# Designing a nanobody against a Saccharopolyspora protein

The target is an SseB protein N-terminal domain-containing protein from Saccharopolyspora.

Target sequence: MPEEPELVVVAERARRSEAGSRAVFKALARSYLYARTSEDAPLLHVADLGERGRWASVFSTRERLAATIGECDAIGMPGMDFLEFVPTGVGLVLDPRDPHALPCRRTCSTRRPQPSA

Starting nanobody, numbered sequentially along the chain: EVQLVESGGGLVQPGGSLRLSCAASGSISSALYVAWYRQAPGKGRELVAGINRYGSTDYADSVKGRFTISRDNAKNTLYLQMNSLRPEDTAVYYCAFLTPGGSGYLILLYWGQGTLVTVSS

In silico complex, binder last:
Amino acid sequence: MPEEPELVVVAERARRSEAGSRAVFKALARSYLYARTSEDAPLLHVADLGERGRWASVFSTRERLAATIGECDAIGMPGMDFLEFVPTGVGLVLDPRDPHALPCRRTCSTRRPQPSA
Amino acid sequence: EVQLVESGGGLVQPGGSLRLSCAASGSISSALYVAWYRQAPGKGRELVAGINRYGSTDYADSVKGRFTISRDNAKNTLYLQMNSLRPEDTAVYYCAFLTPGGSGYLILLYWGQGTLVTVSS
């Protein structure tokens, strides 16, 4: 099996309750994150699930993005900068079609959203 | 409604230099992230250099020490100084701006149309 990036390893540990939110967001910030792009469109494609909150997908690799969404243009950038573009109250789903898929919210969730995932 | 126009690309020999410019039609000072990306044939776009809203710069490992990103807010222009060019730098170079979209959580991505850099003997 190919060696997995640090982010994937931390996500797997988080799924087993062996890593907390702080470790997850530290790994996200250290990683190169990918999101699909299109001309003149929002960077984040936010799914509004009502009481379950608002969520956007991010990907650890361009290949995983393509496997989930299909062939499309993608933008990659340092996770530290990407995370600043995630609005307060929007959660992230890392690699949603992979076994290590992980919903991520900052430790200080917003005061309004209902907890989910 | 930001339009971005890249210029400064061309054919250059290995070891040469080029300076790319990206002129913006809207205010660059409101941008949360400004960057140069490049796309070689058969590859996806990759980050070359970026400046975040705090003025911190980031560079791809393959260009560190050779490329310098800078911005001039008064002229609404982003620059990429490329020195010690290598054939592997051959690509279409795009500037990208991430700006607030008017909603408190909406971030918009704008791309230029690209400028070709060819490094070949």

All structures and binding effects here are computed rather than measured, and may be mistaken.

## 1. Positions 32, 105, 106 and 109

What happens when the binder changes leucine 32 to phenylalanine, tyrosine 105 to phenylalanine, leucine 106 to aspartate and leucine 109 to alanine?

The combination is predicted to be deleterious, so the starting design remains the baseline. The original residues rest against target Phe85, Pro87, Pro42, Thr37 and Ile75, while the candidate has no reliable pose. Disturbed hydrophobic packing is plausible, but no single mutation can be blamed.

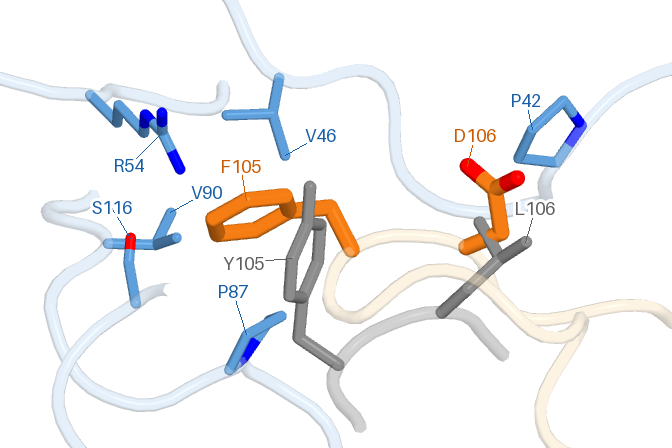
Tyrosine 105 to phenylalanine and leucine 106 to aspartate, with old side chains gray, new ones orange and target residues, including Pro42 and Pro87, blue. In every panel, a dashed line is a polar contact in that particular model; some don't hold up in repeat predictions, and the text doesn't count them.

## 2. Position 33

How does tyrosine 33 to arginine, in the binder's CDR1 loop, fare?

It is predicted to be beneficial and becomes the baseline. Tyr33 lay against target Asp81 and Phe85; Arg33 packs against Met77 and forms a salt bridge with Asp81. A positive charge probably suits this acidic spot better. The pose also shifts, trading a hydrogen bond from binder Tyr37 to target Gly76 for one between binder Gly104 and target Val46.

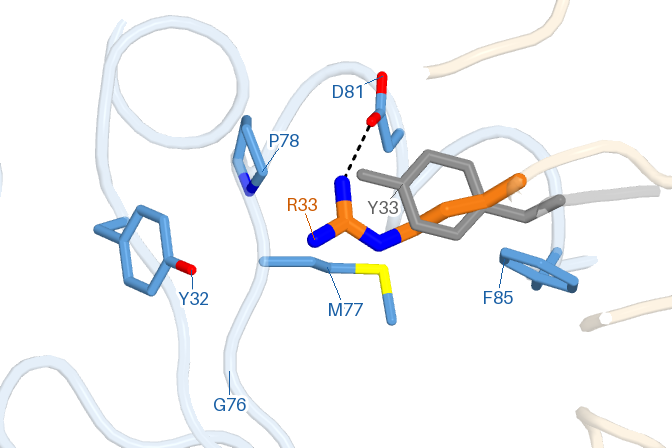
Tyrosine 33 to arginine, with target Met77, Asp81 and Phe85.

## 3. Position 107

What does isoleucine 107 to valine do in the binder's CDR3 loop?

This mutation is predicted to be deleterious and is set aside. Ile107 contacts target Leu43, Leu44 and Phe85 and shares a backbone hydrogen bond with Leu43. Valine, one carbon smaller, loses that bond and the Leu44 contact, suggesting that it seats the loop less well in these surroundings.

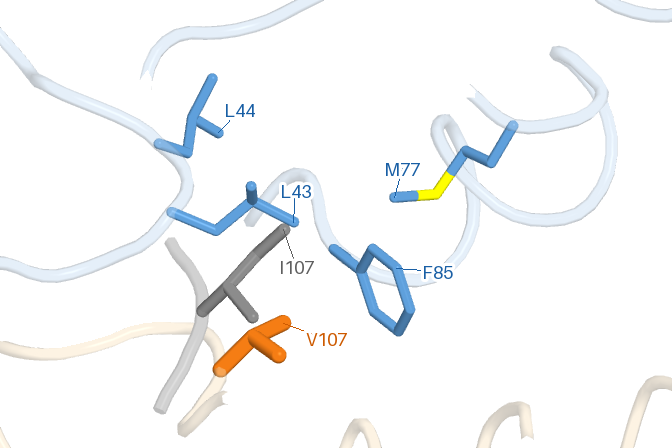
Isoleucine 107 to valine, with target Leu43, Leu44 and Phe85.

## 4. Position 100

And proline 100 to arginine, in the same loop?

The change is predicted to be strongly deleterious, and the baseline stands. Pro100 only grazes target Phe85, yet the candidate cannot be placed with confidence. So slight a contact does not explain the result.

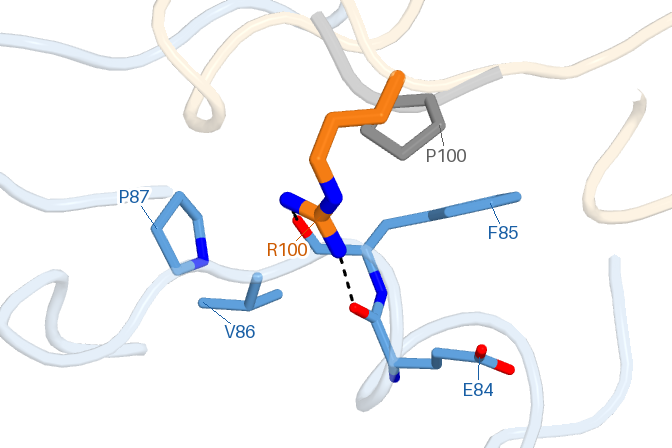
Proline 100 to arginine, with target Glu84 and Phe85.

## 5. Position 53

What follows from changing arginine 53 to glutamate in the binder's CDR2 loop?

A strongly deleterious effect is predicted, so arginine stays. Arg53 forms a salt bridge with target Glu84. Glutamate would replace that attraction with two neighboring negative charges, which may be why no dependable pose emerges.

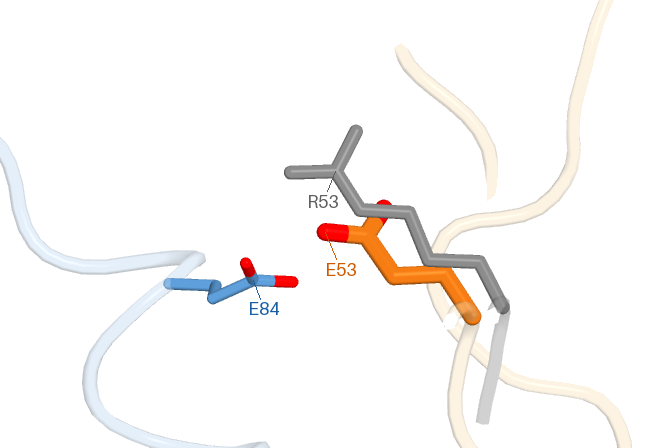
Arginine 53 to glutamate, overlaid on the baseline pose beside target Glu84.

## 6. Positions 53, 58, 100 and 108

How does the binder respond to arginine 53 to histidine, aspartate 58 to methionine, proline 100 to valine and leucine 108 to phenylalanine?

Together they are predicted to be strongly deleterious, and none is kept. In the baseline, Arg53 pairs with target Glu84, Asp58 hydrogen-bonds to target Tyr32, and Leu108 meets target Pro42. The candidate's placement is uncertain; losing those polar interactions may contribute.

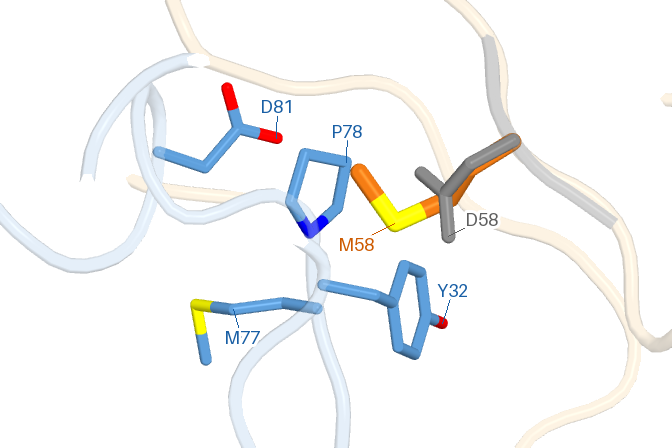
Aspartate 58 to methionine, overlaid on the baseline pose with target Tyr32, Pro78 and Asp81.

## 7. Positions 98, 100, 102 and 107

What if the binder's CDR3 combines leucine 98 to tyrosine, proline 100 to arginine, glycine 102 to alanine and isoleucine 107 to valine?

This candidate is predicted to be strongly beneficial, and all four mutations enter the baseline. Where Leu98 reached only target Phe85, Tyr98 also reaches Leu43 and Met77, perhaps filling this hydrophobic patch better. Val107 keeps the backbone bond to target Leu43, Arg100 skims target Glu84, and Ala102 makes no lasting contact. The pose shifts, and the backbones of framework Gly44 and Arg45 gain hydrogen bonds to target Glu71 and Asp73.

No mutation can take sole credit. Two were predicted to be deleterious alone, so a mutation's company appears to matter.

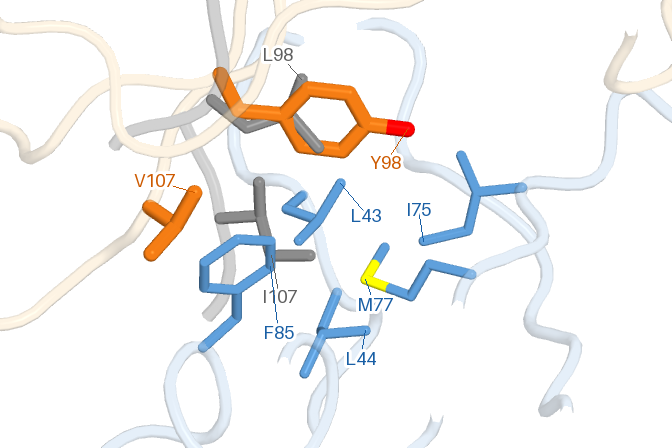
Isoleucine 107 to valine and leucine 98 to tyrosine, with target Leu43, Met77 and Phe85.

## 8. Position 58

What is the effect of aspartate 58 to glutamate in the binder's CDR2?

It is predicted to be strongly deleterious and is dropped. Asp58 hydrogen-bonds to target Tyr32 and nestles against Pro78, despite the nearby negative charge of target Asp81. Glutamate has the same charge but yields no trustworthy pose, suggesting that its extra length fits poorly.

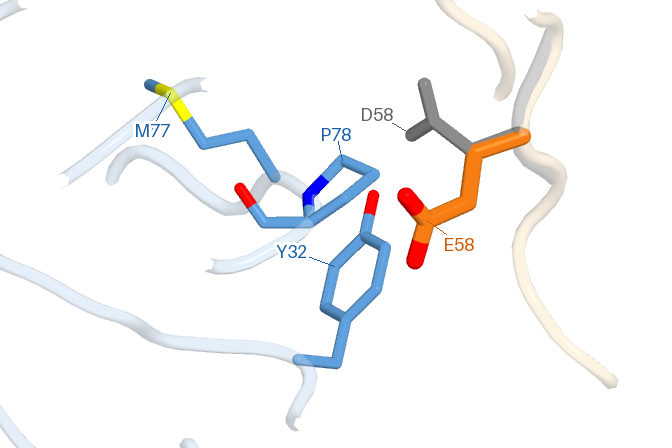
Aspartate 58 to glutamate, overlaid on the baseline pose with target Tyr32 and Pro78.

## 9. Positions 53, 100, 105 and 108

Where do arginine 53 to threonine, arginine 100 to isoleucine, tyrosine 105 to leucine and leucine 108 to glycine take the binder?

The set is predicted to be strongly deleterious, leaving the baseline unchanged. No clear pose results. Arg100 and Leu108 touch the target only lightly, but Arg53 bridges to target Glu84, and Tyr105 hydrogen-bonds to target Arg54 and Thr88. Removing those polar groups may be costly.

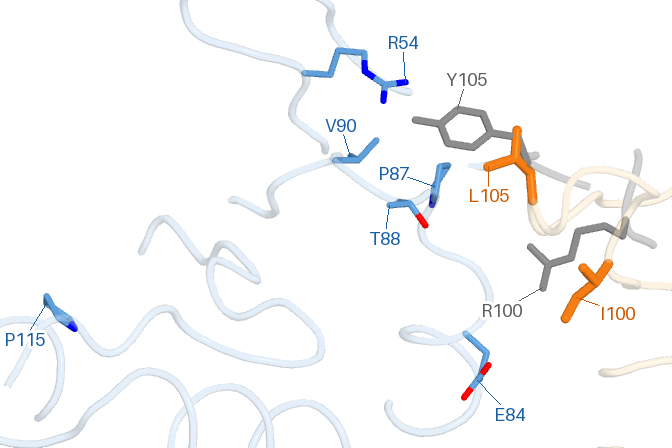
Tyrosine 105 to leucine and arginine 100 to isoleucine, with target Arg54, Glu84, Pro87 and Thr88.

## 10. Position 53

What about the binder's arginine 53 to asparagine?

The prediction is strongly deleterious, and Arg53 is retained. Short, uncharged asparagine loses the salt bridge to target Glu84 and finds no steady partner. The pose shifts, and binder Arg33 loses its contacts with target Gly76 and Phe85. Avoiding a negative charge is apparently insufficient: this position seems to need arginine's reach and positive charge.

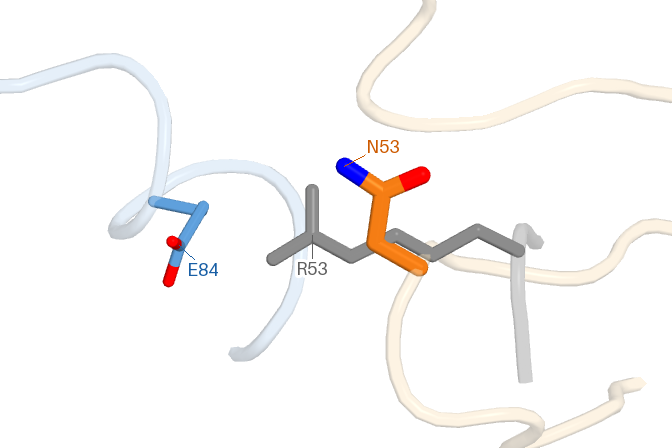
Arginine 53 to asparagine, with target Glu84.

## 11. Positions 33, 52, 58 and 100

How does a binder with arginine 33 to serine, asparagine 52 to phenylalanine, aspartate 58 to threonine and arginine 100 to isoleucine compare?

These mutations are predicted to be strongly deleterious and are discarded. In the baseline, Arg33 and Asn52 both hold target Asp81, by a salt bridge and a hydrogen bond respectively. Serine lacks the charge and phenylalanine the donor group, which could help explain the unresolved pose, though neither change is isolated.

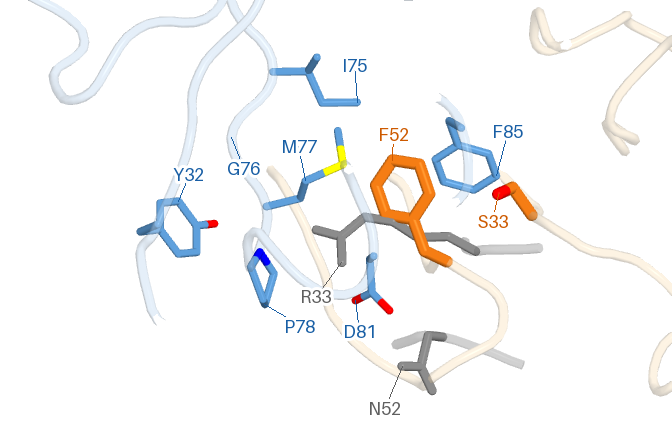
Arginine 33 to serine and asparagine 52 to phenylalanine, with target Met77, Asp81 and Phe85.

## 12. Position 109

What comes of leucine 109 to phenylalanine in the binder's CDR3?

The mutation is predicted to be strongly deleterious, so leucine remains. Leu109 fits against target Thr37 and Leu43, with a backbone hydrogen bond to Ala41. The candidate lacks a convincing pose, possibly because a broad, rigid ring cannot occupy the same space.

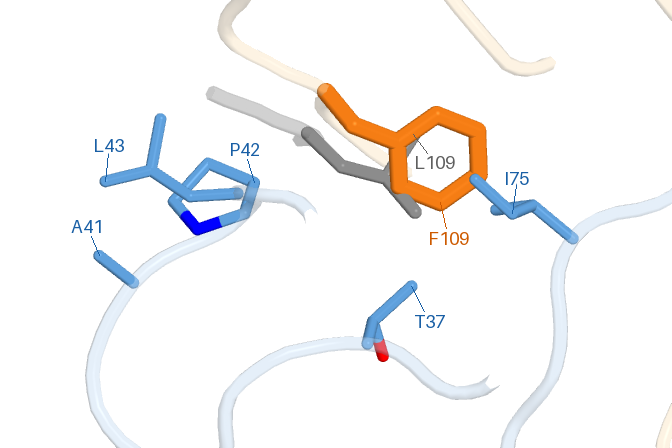
Leucine 109 to phenylalanine, with target Thr37, Ala41 and Leu43.

## 13. Position 32

How does leucine 32 to methionine, in the binder's CDR1, turn out?

It is predicted to be strongly deleterious and is not adopted. Met32 preserves leucine's contact with target Phe85 and adds Glu84. Elsewhere, however, binder Arg33, Gly44 and Arg45 lose hydrogen bonds to target Gly76, Glu71 and Asp73. Those losses may outweigh the local gain.

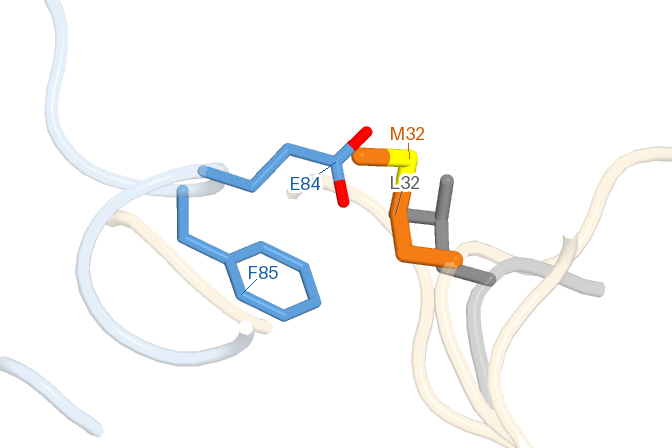
Leucine 32 to methionine, with target Glu84 and Phe85.

## 14. Positions 53, 58, 100 and 106

What if the binder takes arginine 53 to tryptophan, aspartate 58 to tyrosine, arginine 100 to leucine and leucine 106 to methionine?

Their joint effect is predicted to be strongly deleterious, and the baseline holds. Bulky rings replace the charged partners of target Glu84 and Tyr32, and no reliable placement is found. This agrees with earlier results at positions 53 and 58 without identifying a cause.

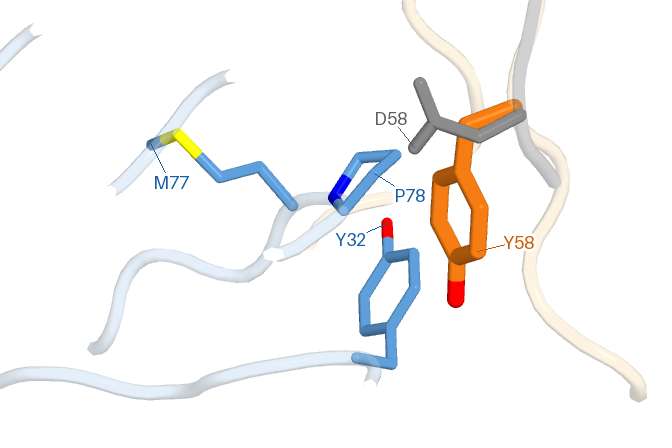
Aspartate 58 to tyrosine, overlaid on the baseline pose with target Tyr32 and Pro78.

## 15. Positions 105, 107, 108 and 109

What do tyrosine 105 to glycine, valine 107 to proline, leucine 108 to phenylalanine and leucine 109 to tyrosine do to the binder?

They are predicted to be strongly deleterious and go no further. Gly105 gives up the contacts with target Arg54, Pro87 and Thr88. Pro107, which has no backbone amide hydrogen, loses the bond to target Leu43. Phe108 and Tyr109 merely brush the surface, and the backbone bond to target Ala41 disappears. This stretch of CDR3 seems to lose much of its anchoring.

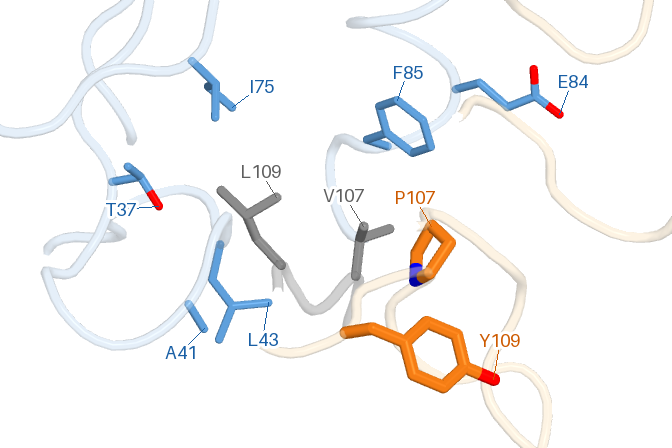
Leucine 109 to tyrosine and valine 107 to proline, with target Ala41, Leu43 and Phe85.

## 16. Positions 105 and 106

How do tyrosine 105 to aspartate and leucine 106 to aspartate fare in the binder's CDR3?

The pair is predicted to be beneficial and joins the baseline. Asp105 loses tyrosine's hydrogen bond to target Arg54, but keeps the contacts with Pro87 and Thr88 and adds a hydrogen bond to the Thr88 side chain. Asp106 touches target Pro87 more lightly than leucine did. Pairing a carboxylate with threonine's hydroxyl may help, although the two mutations' contributions cannot be separated.

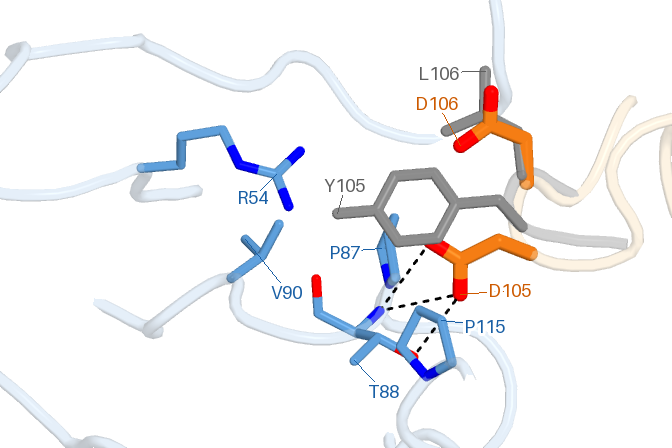
Tyrosine 105 to aspartate and leucine 106 to aspartate, with target Arg54, Pro87 and Thr88.

## 17. Position 107

What happens with valine 107 to leucine in the same loop?

A strongly deleterious effect is predicted, so valine stays. Leu107 still meets target Phe85 but loses both the packing and the backbone bond with Leu43. Framework contacts with target Glu71 and Ala74 also go. Leucine branches farther from the backbone than valine or isoleucine, a shape that may fit less well.

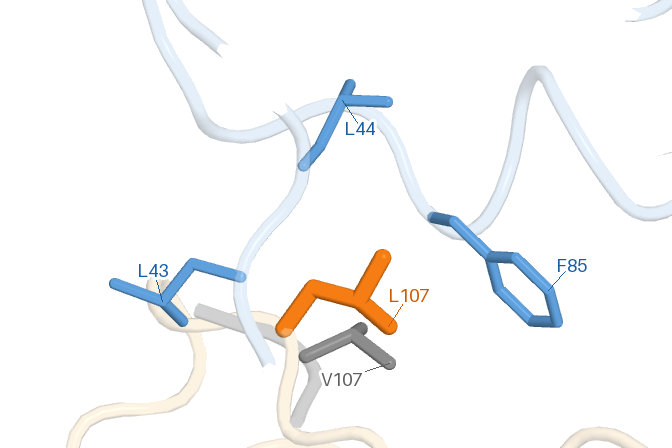
Valine 107 to leucine, with target Leu43, Leu44 and Phe85.

## What the target wants from a binder

The best design is candidate 16, predicted to be a large improvement on the start. Its accumulated mutations give Arg33, Tyr98, Arg100, Ala102, Asp105, Asp106 and Val107.

Final sequence: EVQLVESGGGLVQPGGSLRLSCAASGSISSALRVAWYRQAPGKGRELVAGINRYGSTDYADSVKGRFTISRDNAKNTLYLQMNSLRPEDTAVYYCAFYTRGASGDDVLLYWGQGTLVTVSS

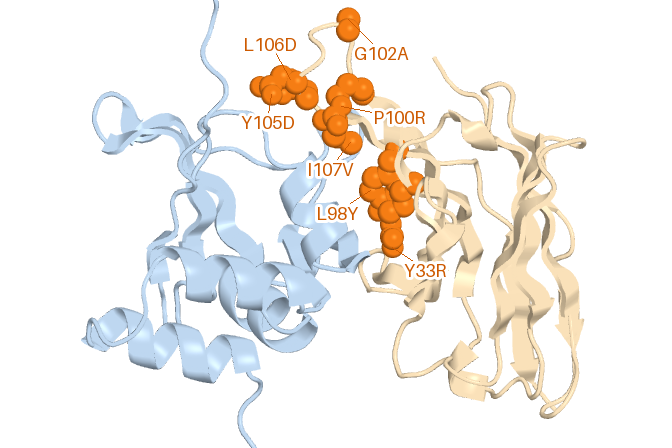
The final complex, with the target pale blue, the binder pale orange and side chains that differ from the start as orange spheres.

The predictions favor positive charges and hydrogen-bond donors opposite the target's acidic helix: binder Arg33 and Asn52 at Asp81, and binder Arg53 at Glu84. They also favor covering target Leu43, Met77 and Phe85, here with binder Leu32 and Leu109, aromatic Tyr98 and a beta-branched residue at 107 that keeps its backbone bond to Leu43.

Short hydrogen-bond acceptors appear to suit binder position 58, beside target Tyr32, and position 105, beside target Thr88. The modelled framework contributes too: Arg45 pairs with target Glu39 and Asp73, Glu46 pairs with target Arg62, and Tyr37 and Leu47 lie against target Ile75 and Tyr32.

The predictions disfavor replacing binder Arg53, lengthening Asp58, or placing methionine at 32, leucine at 107 or phenylalanine at 109. At these hydrophobic positions, they point to matching the side chain's shape as well as its chemistry.